# Nanobody mutations against a DUF2750 domain-containing protein

The target is a DUF2750 domain-containing protein from Massilia sp. Root335.

Target sequence: MIDTEQVKAVVRLPAPQRYEYFVKRVAATGTVWGLYRNGWALAKKDDGTLVFAMWPDREFARLCAEFEWDGYEPHAFALDELLGELLPQLQQDGLVPGIFRTPGSKGVMPTPGLLRVDLEDELRSLDA

Starting nanobody, numbered sequentially along the chain: QVQLQESGGGLVQAGGSLRLSCAASEHTDSIDVVGWFRQAPGKEREFVAAIFLDIDLDYYADSVKGRFTISRDNAKRTQYLQMSSLKPEDTAVYYCAAVLRKLTVDGLNSKAYWGQGTQVTVSS

Folding the sequences together gives this model.
């Protein structure tokens, strides 16, 4: 359970550090968060590429729902589902994951393959 | 129904300062978030700053961090945007926004309200 002071400290980090936080927290908890309302929340890059937004905790997703995705609710899914189902689907469909965006700062947008590698590396480090 | 009214816009030279105000009409619902957005001609509206009142978090877009400060006087139902070190790129119509939240039998419900906008023009 993340407390308010941790939320405030983490949300102010630059995007690369929020990416590192996402990888570590998701690997540790096994849980990923998105925003849902009759479908998962998507953003768009300047070139038109659709971006599947995801967050490392409920509270971070909630902050983004206040203006841009009004009416969406935070919904969790398992890291196993991210790795085994969602990332392959994003790759096939030409979408990219968008990691831990905030209302004023877009998140890192890795390829599905790079995100898989980073998450799997972190999982191995926890087992060591 | 809450009404929001911006004031304080105008013409200012680069490097200058300006303070925007946004007053909310009287209402019974609690305000959860107050914020400012801006829109330049031909561009989409973009986030500038917000205060998430439930967790006491003030947050800024990267483009204005360190130059702009959002604040609020709860007694006056007024939020402010203090802008300093202004650049021509800050030229836009500035909109205030508030999200009101109300607990009902269906749970928490929220609604965003927007002002009409105030023009800020930064000349070089």
């Amino acid at each position: 359970m993340i407390d308010t002071e941790q939320v405030k400290a983490v949300v102010r980090l630059p995007a690369p550090q929020r990416y590192e936080y996402f990888v570590k927290r998701v690997a540790a908890t096994g849980t990923v968060w998105g925003l849902y309302r009759n479908g998962w929340a998507l953003a768009k890059k300047d070139d038109g590429t659709l971006v599947f937004a995801m967050w490392p905790d409920r509270e971070f997703a909630r902050l983004c729902a206040e203006f841009e995705w009004d009416g969406y609710e935070p919904h969790a899914f398992a890291l196993d589902e991210l790795l085994g189902e969602l990332l392959p689907q994003l790759q096939q469909d030409g979408l990219v994951p968008g990691i831990f965006r905030t209302p004023g700062s877009k998140g890192v947008m890795p390829t599905p393959g790079l995100l898989r590698v980073d998450l799997e590396d972190e999982l191995r480090s926890l087992d060591a | 129904q809450v009404q929001l009214q911006e004031s304080g816009g105008g013409l200012v030279q680069a490097g200058g300062s300006l303070r925007l105000s946004c007053a909310a009409s009287e209402h019974t619902d609690s305000i959860d978030v107050v914020g400012w957005f801006r829109q330049a001609p031909g561009k989409e509206r973009e986030f500038v700053a917000a205060i998430f009142l439930d967790i006491d978090l003030d947050y800024y877009a990267d483009s204005v961090k360190g130059r702009f400060t959002i604040s609020r006087d709860n007694a006056k139902r007024t939020q402010y945007l203090q802008m300093s070190s202004l650049k021509p790129e800050d030229t836009a119509v500035y909109y205030c926004a508030a999200v009101l939240r109300k607990l009902t039998v269906d749970g928490l419900n929220s609604k965003a309200y927007w002002g009409q906008g105030t023009q800020v023009t930064v000349s070089s």

All structures and effects described here are computed predictions, and none has been checked by experiment.

## Step 1: D58P + V99M

D58P + V99M comes out far behind the starting design in the prediction. In the binder's CDR2, D58 holds target R12 through a salt bridge and a backbone hydrogen bond, while V99 in CDR3 rests against target F67. Proline removes the charge and constrains the backbone, and methionine needs more room than valine. Either could be responsible, since the variant cannot be placed reliably on the target.

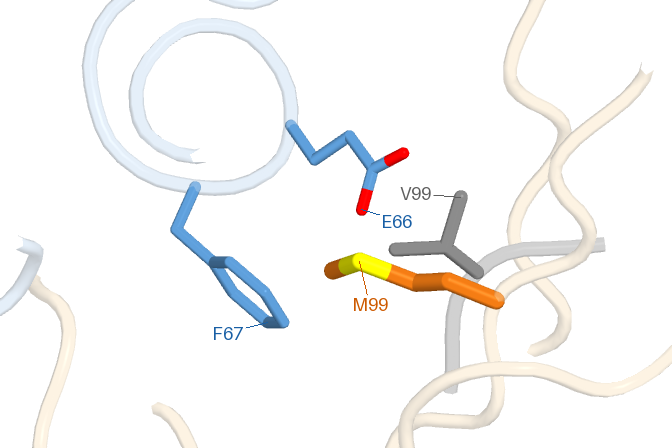
V99M beside target E66 and F67, with the old side chain in gray, the new one in orange and target residues in blue. Here and below, any dashes link polar atoms that lie close in one sampled model; the text follows the consensus of the predictions, so the two can differ.

## Step 2: D56E + L57A

The predicted effect of D56E + L57A is strongly negative. Binder D56 makes a backbone hydrogen bond with K8 on a target helix, and neighboring L57 lies against target K8 and V11. No dependable complex emerges for the variant. Alanine plausibly leaves that nonpolar patch uncovered, though the longer acid at 56 may also contribute.

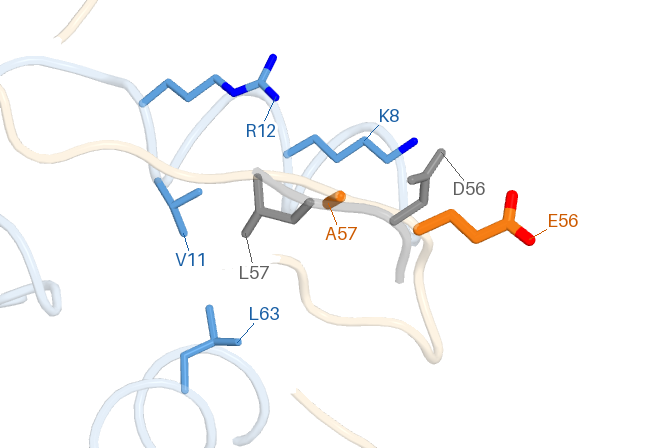
L57A and D56E with target K8, V11, R12 and L63.

## Step 3: V33L + V99I

The calculation heavily disfavors V33L + V99I. Both binder valines touch target F67, and V33, in CDR1, also meets target E66. Each mutation adds just one carbon, yet the binding arrangement becomes uncertain. This suggests that space around the phenylalanine ring is tight at one or both positions.

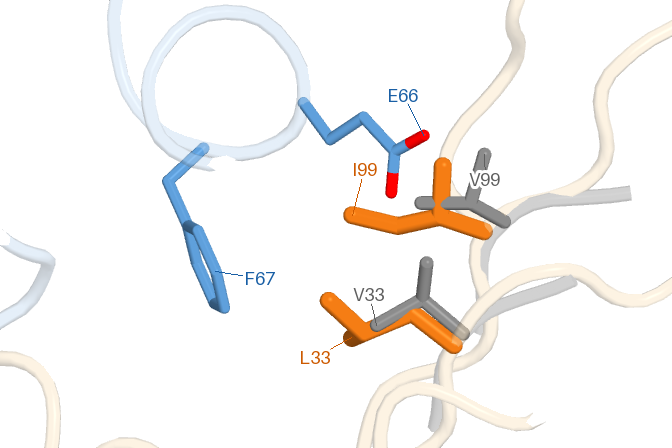
V33L and V99I next to target E66 and F67.

## Step 4: D32S + F52E + D54G + D56R

D32S + F52E + D54G + D56R falls far behind, with no trustworthy placement. Binder D32 has no persistent contact to lose, but F52 covers target L63 and E66, D54 pairs with target R62, and D56 bonds to target K8. The mutations remove a ring and a salt bridge while bringing like charges toward E66 and K8. Their individual costs cannot be separated.

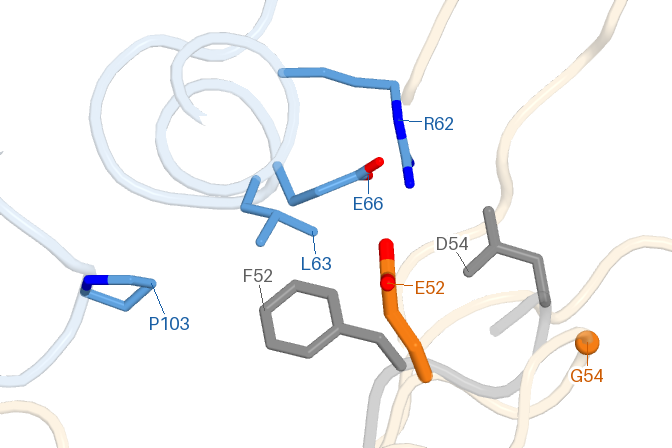
F52E and D54G, overlaid on the earlier design's pose, with target R62, L63, E66 and P103.

## Step 5: F52Y + D54W + I55L + R101M

F52Y + D54W + I55L + R101M leaves the prediction about level. Binder Y52 keeps the ring against target L63 and E66 and adds a hydrogen bond to the L63 backbone. W54 trades the salt bridge for packing against target R62 and L63, while binder D32 takes over the pairing with R62. L55 reaches target V7 as well as T4, and position 101 makes no lasting contact in either form.

Elsewhere, binder D58 loses its salt bridge to target R12, and Y59 its bond to the target V11 backbone. Gains and losses appear to cancel, and the starting sequence remains the working design.

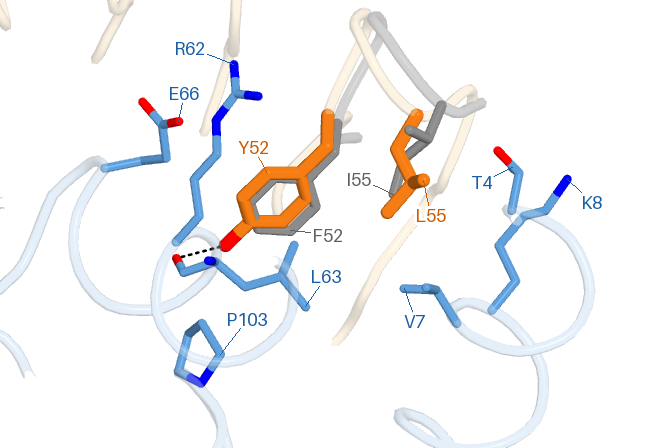
I55L and F52Y among target T4, V7, K8, R62, L63 and E66.

## Step 6: D56V + Y59P

For D56V + Y59P, the predicted effect is sharply negative and the docking is unresolved. Binder Y59 normally lies against target V11, R12 and T102, hydrogen bonding to T102 and the V11 backbone. Proline cannot reproduce this bridge between a helix and a loop. That is a likely cause, although valine could also disturb the backbone bond from position 56 to target K8.

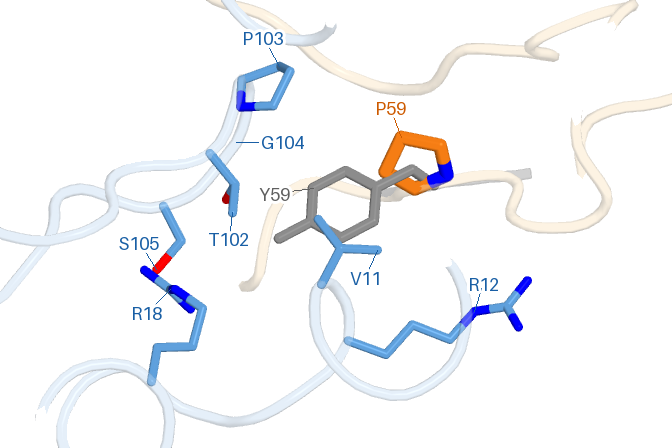
Y59P, superimposed on the earlier design's pose, near target V11, R12, T102 and P103.

## Step 7: D54Y + L57Y

D54Y + L57Y is strongly disfavored by the calculation, which finds no convincing complex. The binder gives up the acid facing target R62 and puts a bulky ring where leucine fits against target K8 and V11. Because an aromatic residue at 54 is tolerated in step 5, suspicion leans toward L57Y, but the accompanying mutations differ.

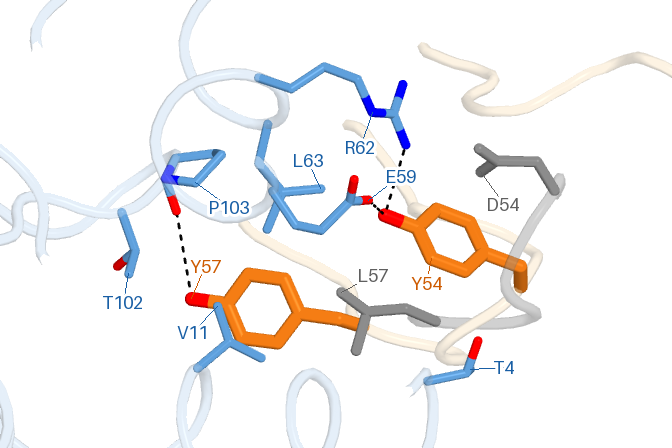
L57Y and D54Y with target T4, V11, E59, R62, L63 and T102.

## Step 8: I55F + Y59G

I55F + Y59G ends up far behind the working design. Phenylalanine enlarges the binder side chain that touches target T4, while glycine strips away the ring and hydroxyl spanning target V11, R12 and T102. Losing the tyrosine seems the larger disruption, though without a reliable structure, crowding at 55 remains possible.

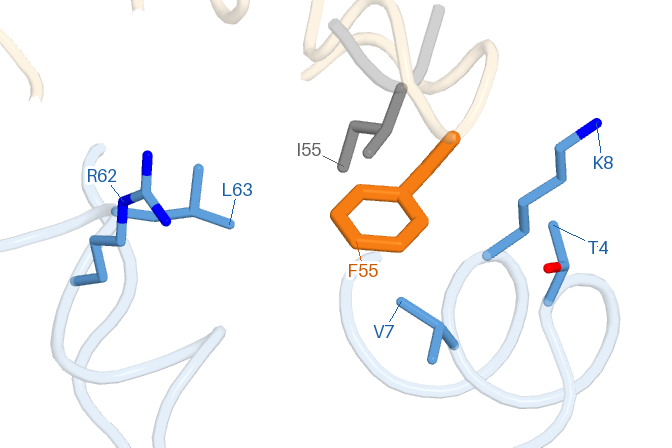
I55F near target T4, V7, K8, R62 and L63.

## Step 9: L57Y + Y59N

The prediction for L57Y + Y59N is strongly negative, again without a settled binding mode. Both binder positions originally contact target V11. Asparagine can form hydrogen bonds but lacks tyrosine's reach and broad face, and a new tyrosine at 57 does not make up for it. The target seems sensitive to where the ring sits.

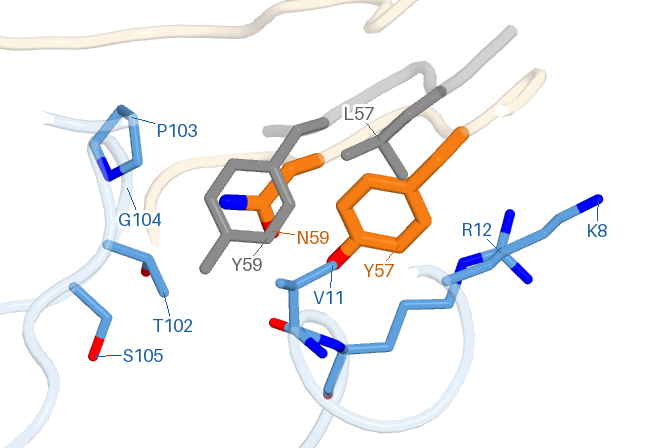
Y59N and L57Y facing target K8, V11, R12, T102 and P103.

## Step 10: F52Y + D58N

F52Y + D58N makes no appreciable difference in the calculation, so the working design stands. Binder Y52 hydrogen bonds to the backbone of target L63 and still leans on that residue, but no longer on E66. N58 preserves the backbone bond with target R12 without the salt bridge, and binder Y59 loses its bond to the target V11 backbone. The charge at 58 therefore looks dispensable, at least alongside Y52.

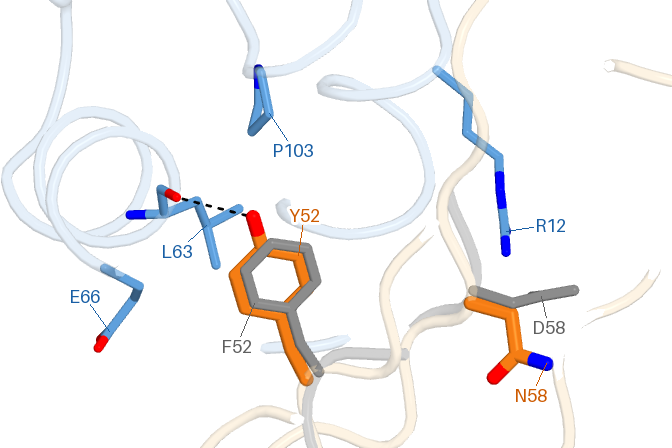
F52Y and D58N with target R12, L63, E66 and P103.

## Step 11: V33A + L100D

V33A + L100D comes out ahead in the prediction and becomes the working design. Binder A33 stays on target F67 but lets go of E66. Binder A50 and F52 now also touch F67, and framework F37 reaches target E68, although the salt bridge from binder D58 to target R12 drops out.

A smaller residue at 33 may let the target loop settle more closely, consistent with step 3. Position 100 in CDR3 has no sustained contact before or after, but an indirect contribution cannot be excluded.

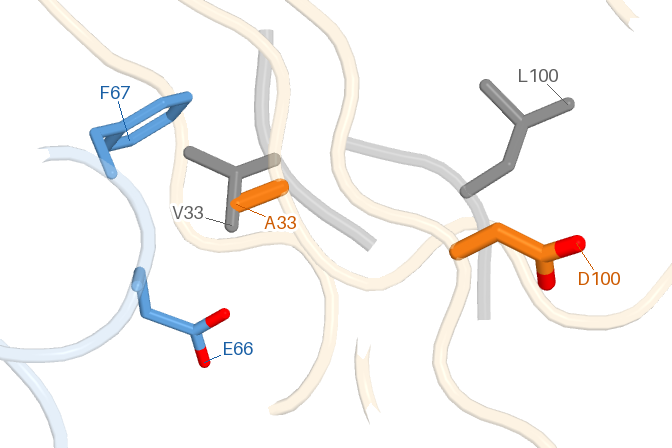
V33A and L100D with target E66 and F67.

## Step 12: D54K + I55M + D56L + L57M

D54K + I55M + D56L + L57M is heavily disfavored, and its position on the target is uncertain. Binder D54 pairs with target R62, though it also sits near the acidic E59 and E66. Lysine might suit those acids but would repel the arginine. The other mutations reshape the CDR2 stretch lying along target T4, K8 and V11, so no single cause stands out.

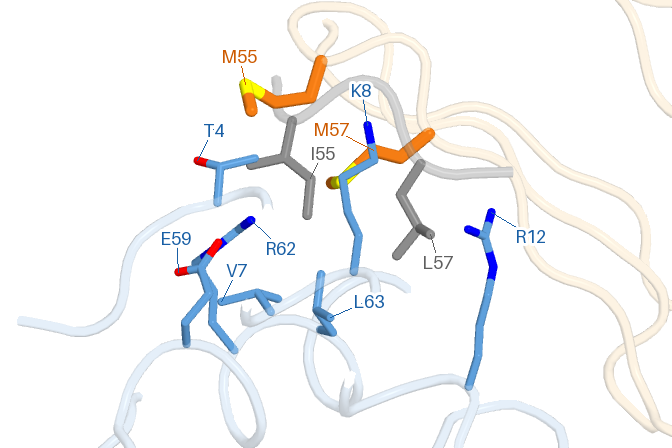
I55M and L57M, laid over the earlier design's pose, with target T4, V7, K8, R12, R62 and L63.

## Step 13: S110R + A112L

The predicted effect of S110R + A112L is positive, and both mutations join the working design. Beforehand, these CDR3 positions hydrogen bond to target D70, A112 through a backbone bond. R110 now forms salt bridges with target E66 and D70 and bonds to the E66 backbone. L112 exchanges its hydrogen bond for packing against target F67 and D70.

Binder V99 loses touch with target E66, and W114 with F67. A positive charge between the acids and a nonpolar side chain beside the ring plausibly outweigh these losses.

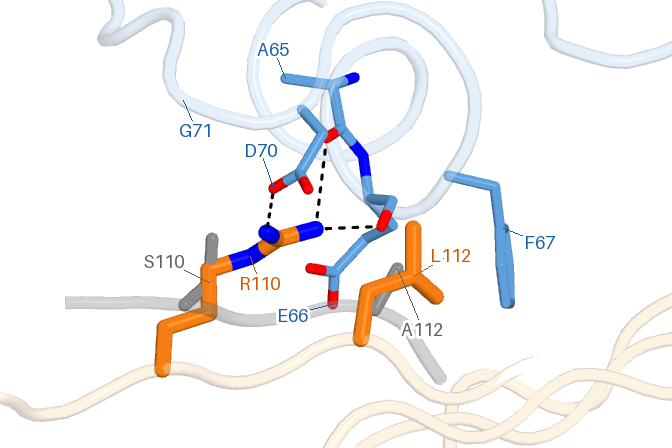
S110R and A112L along target A65, E66, F67, D70 and G71.

## Step 14: D32N + D56N + N109E + R110K

The calculation favors D32N + D56N + N109E + R110K, and the whole set is carried forward. Binder K110 keeps the salt bridge to target D70, rests against E66 instead of pairing with its charge, and hydrogen bonds to the backbones of target A65 and E66. Binder V99 regains contact with E66.

Binder N56 retains the backbone bond to target K8. Position 32, which only grazed target E66, now brushes R62 too, and 109 stays without a stable contact. Lysine's fit at the helix end may help, as may neutralizing 32 near E66, but neither is isolated.

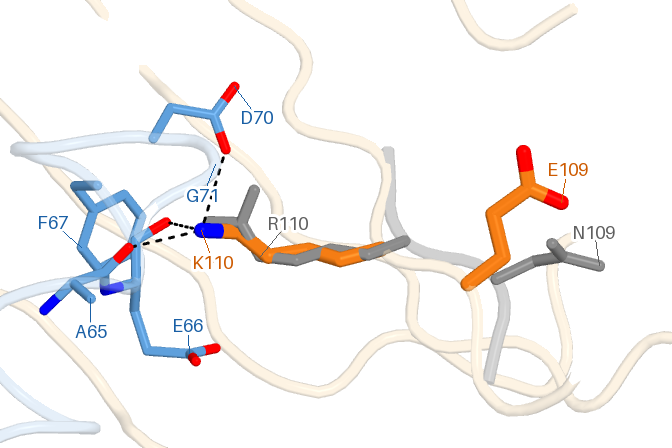
R110K and N109E with target A65, E66, F67, D70 and G71.

## Step 15: D54E + K110E

D54E + K110E comes out far behind in the prediction. Binder E54 keeps the negative charge but loses the salt bridge to target R62 and has no regular partner. E110 puts an acid beside target E66 and D70, replacing lysine's interactions with a hydrogen bond to the target G71 backbone. Binder F37 also separates from target E68. Repulsion at 110 is the likeliest explanation, with the change at 54 possibly adding to it.

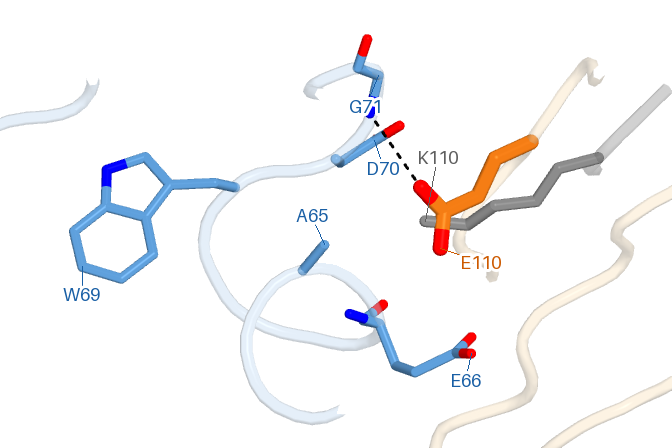
K110E near target A65, E66, W69, D70 and G71.

## Step 16: F52N + D58R

F52N + D58R has a large negative predicted effect and yields no credible arrangement. In the working design, binder F52 contacts target L63, E66 and F67, and D58 again has both its salt bridge and its backbone bond with target R12. Asparagine removes the aromatic surface, while arginine sets one positive charge against another. Either could undo the interface.

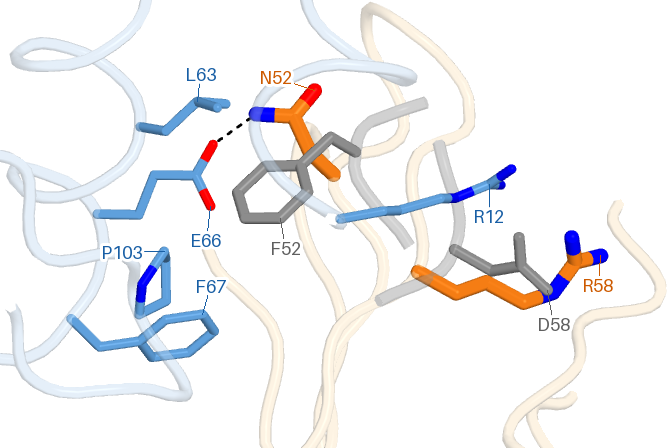
F52N and D58R with target R12, L63, E66, F67 and P103.

## The final design

The best design is the one from step 14, carrying D32N + V33A + D56N + L100D + N109E + R110K + A112L in its accumulated changes, where position 110 has passed from the original serine through arginine to lysine. It comes out far ahead of the start in the prediction, with a confidently modelled interface.

Final sequence: QVQLQESGGGLVQAGGSLRLSCAASEHTDSINAVGWFRQAPGKEREFVAAIFLDINLDYYADSVKGRFTISRDNAKRTQYLQMSSLKPEDTAVYYCAAVDRKLTVDGLEKKLYWGQGTQVTVSS

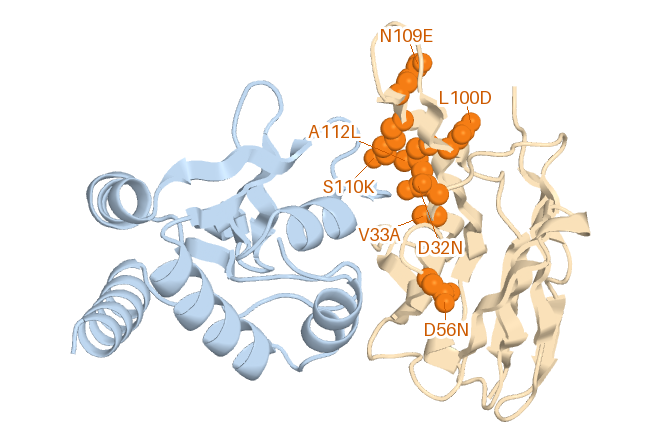
The final complex, with the target in pale blue, the binder in pale orange and side chains that differ from the start as orange spheres.

## What this target wants from a binder

The predictions favor a close nonpolar enclosure for target F67, built from binder A33, F37, A50, F52, A97, V99 and L112. A small residue at 33 and an aromatic one at 52 suit it. Beside it, target E66 and D70 are best met by lysine or arginine at binder 110.

Along the target helix running from T4 to R12, the modelled interface relies on CDR2: an aliphatic residue at 55, aspartate or asparagine at 56 and 58 with their backbone bonds intact, leucine at 57 and tyrosine at 59. That tyrosine and framework F47 also reach the target loop around P103. Binder D54 pairs with target R62, although tryptophan is tolerated in one combination.

The calculation disfavors variants that enlarge 33 or 99, replace L57 or Y59, remove the ring at 52, or put proline in CDR2. An acid at 110 and a base at 54, 56 or 58 are also best avoided. Every mutation comes with at least one other, so these preferences are inferred from combinations.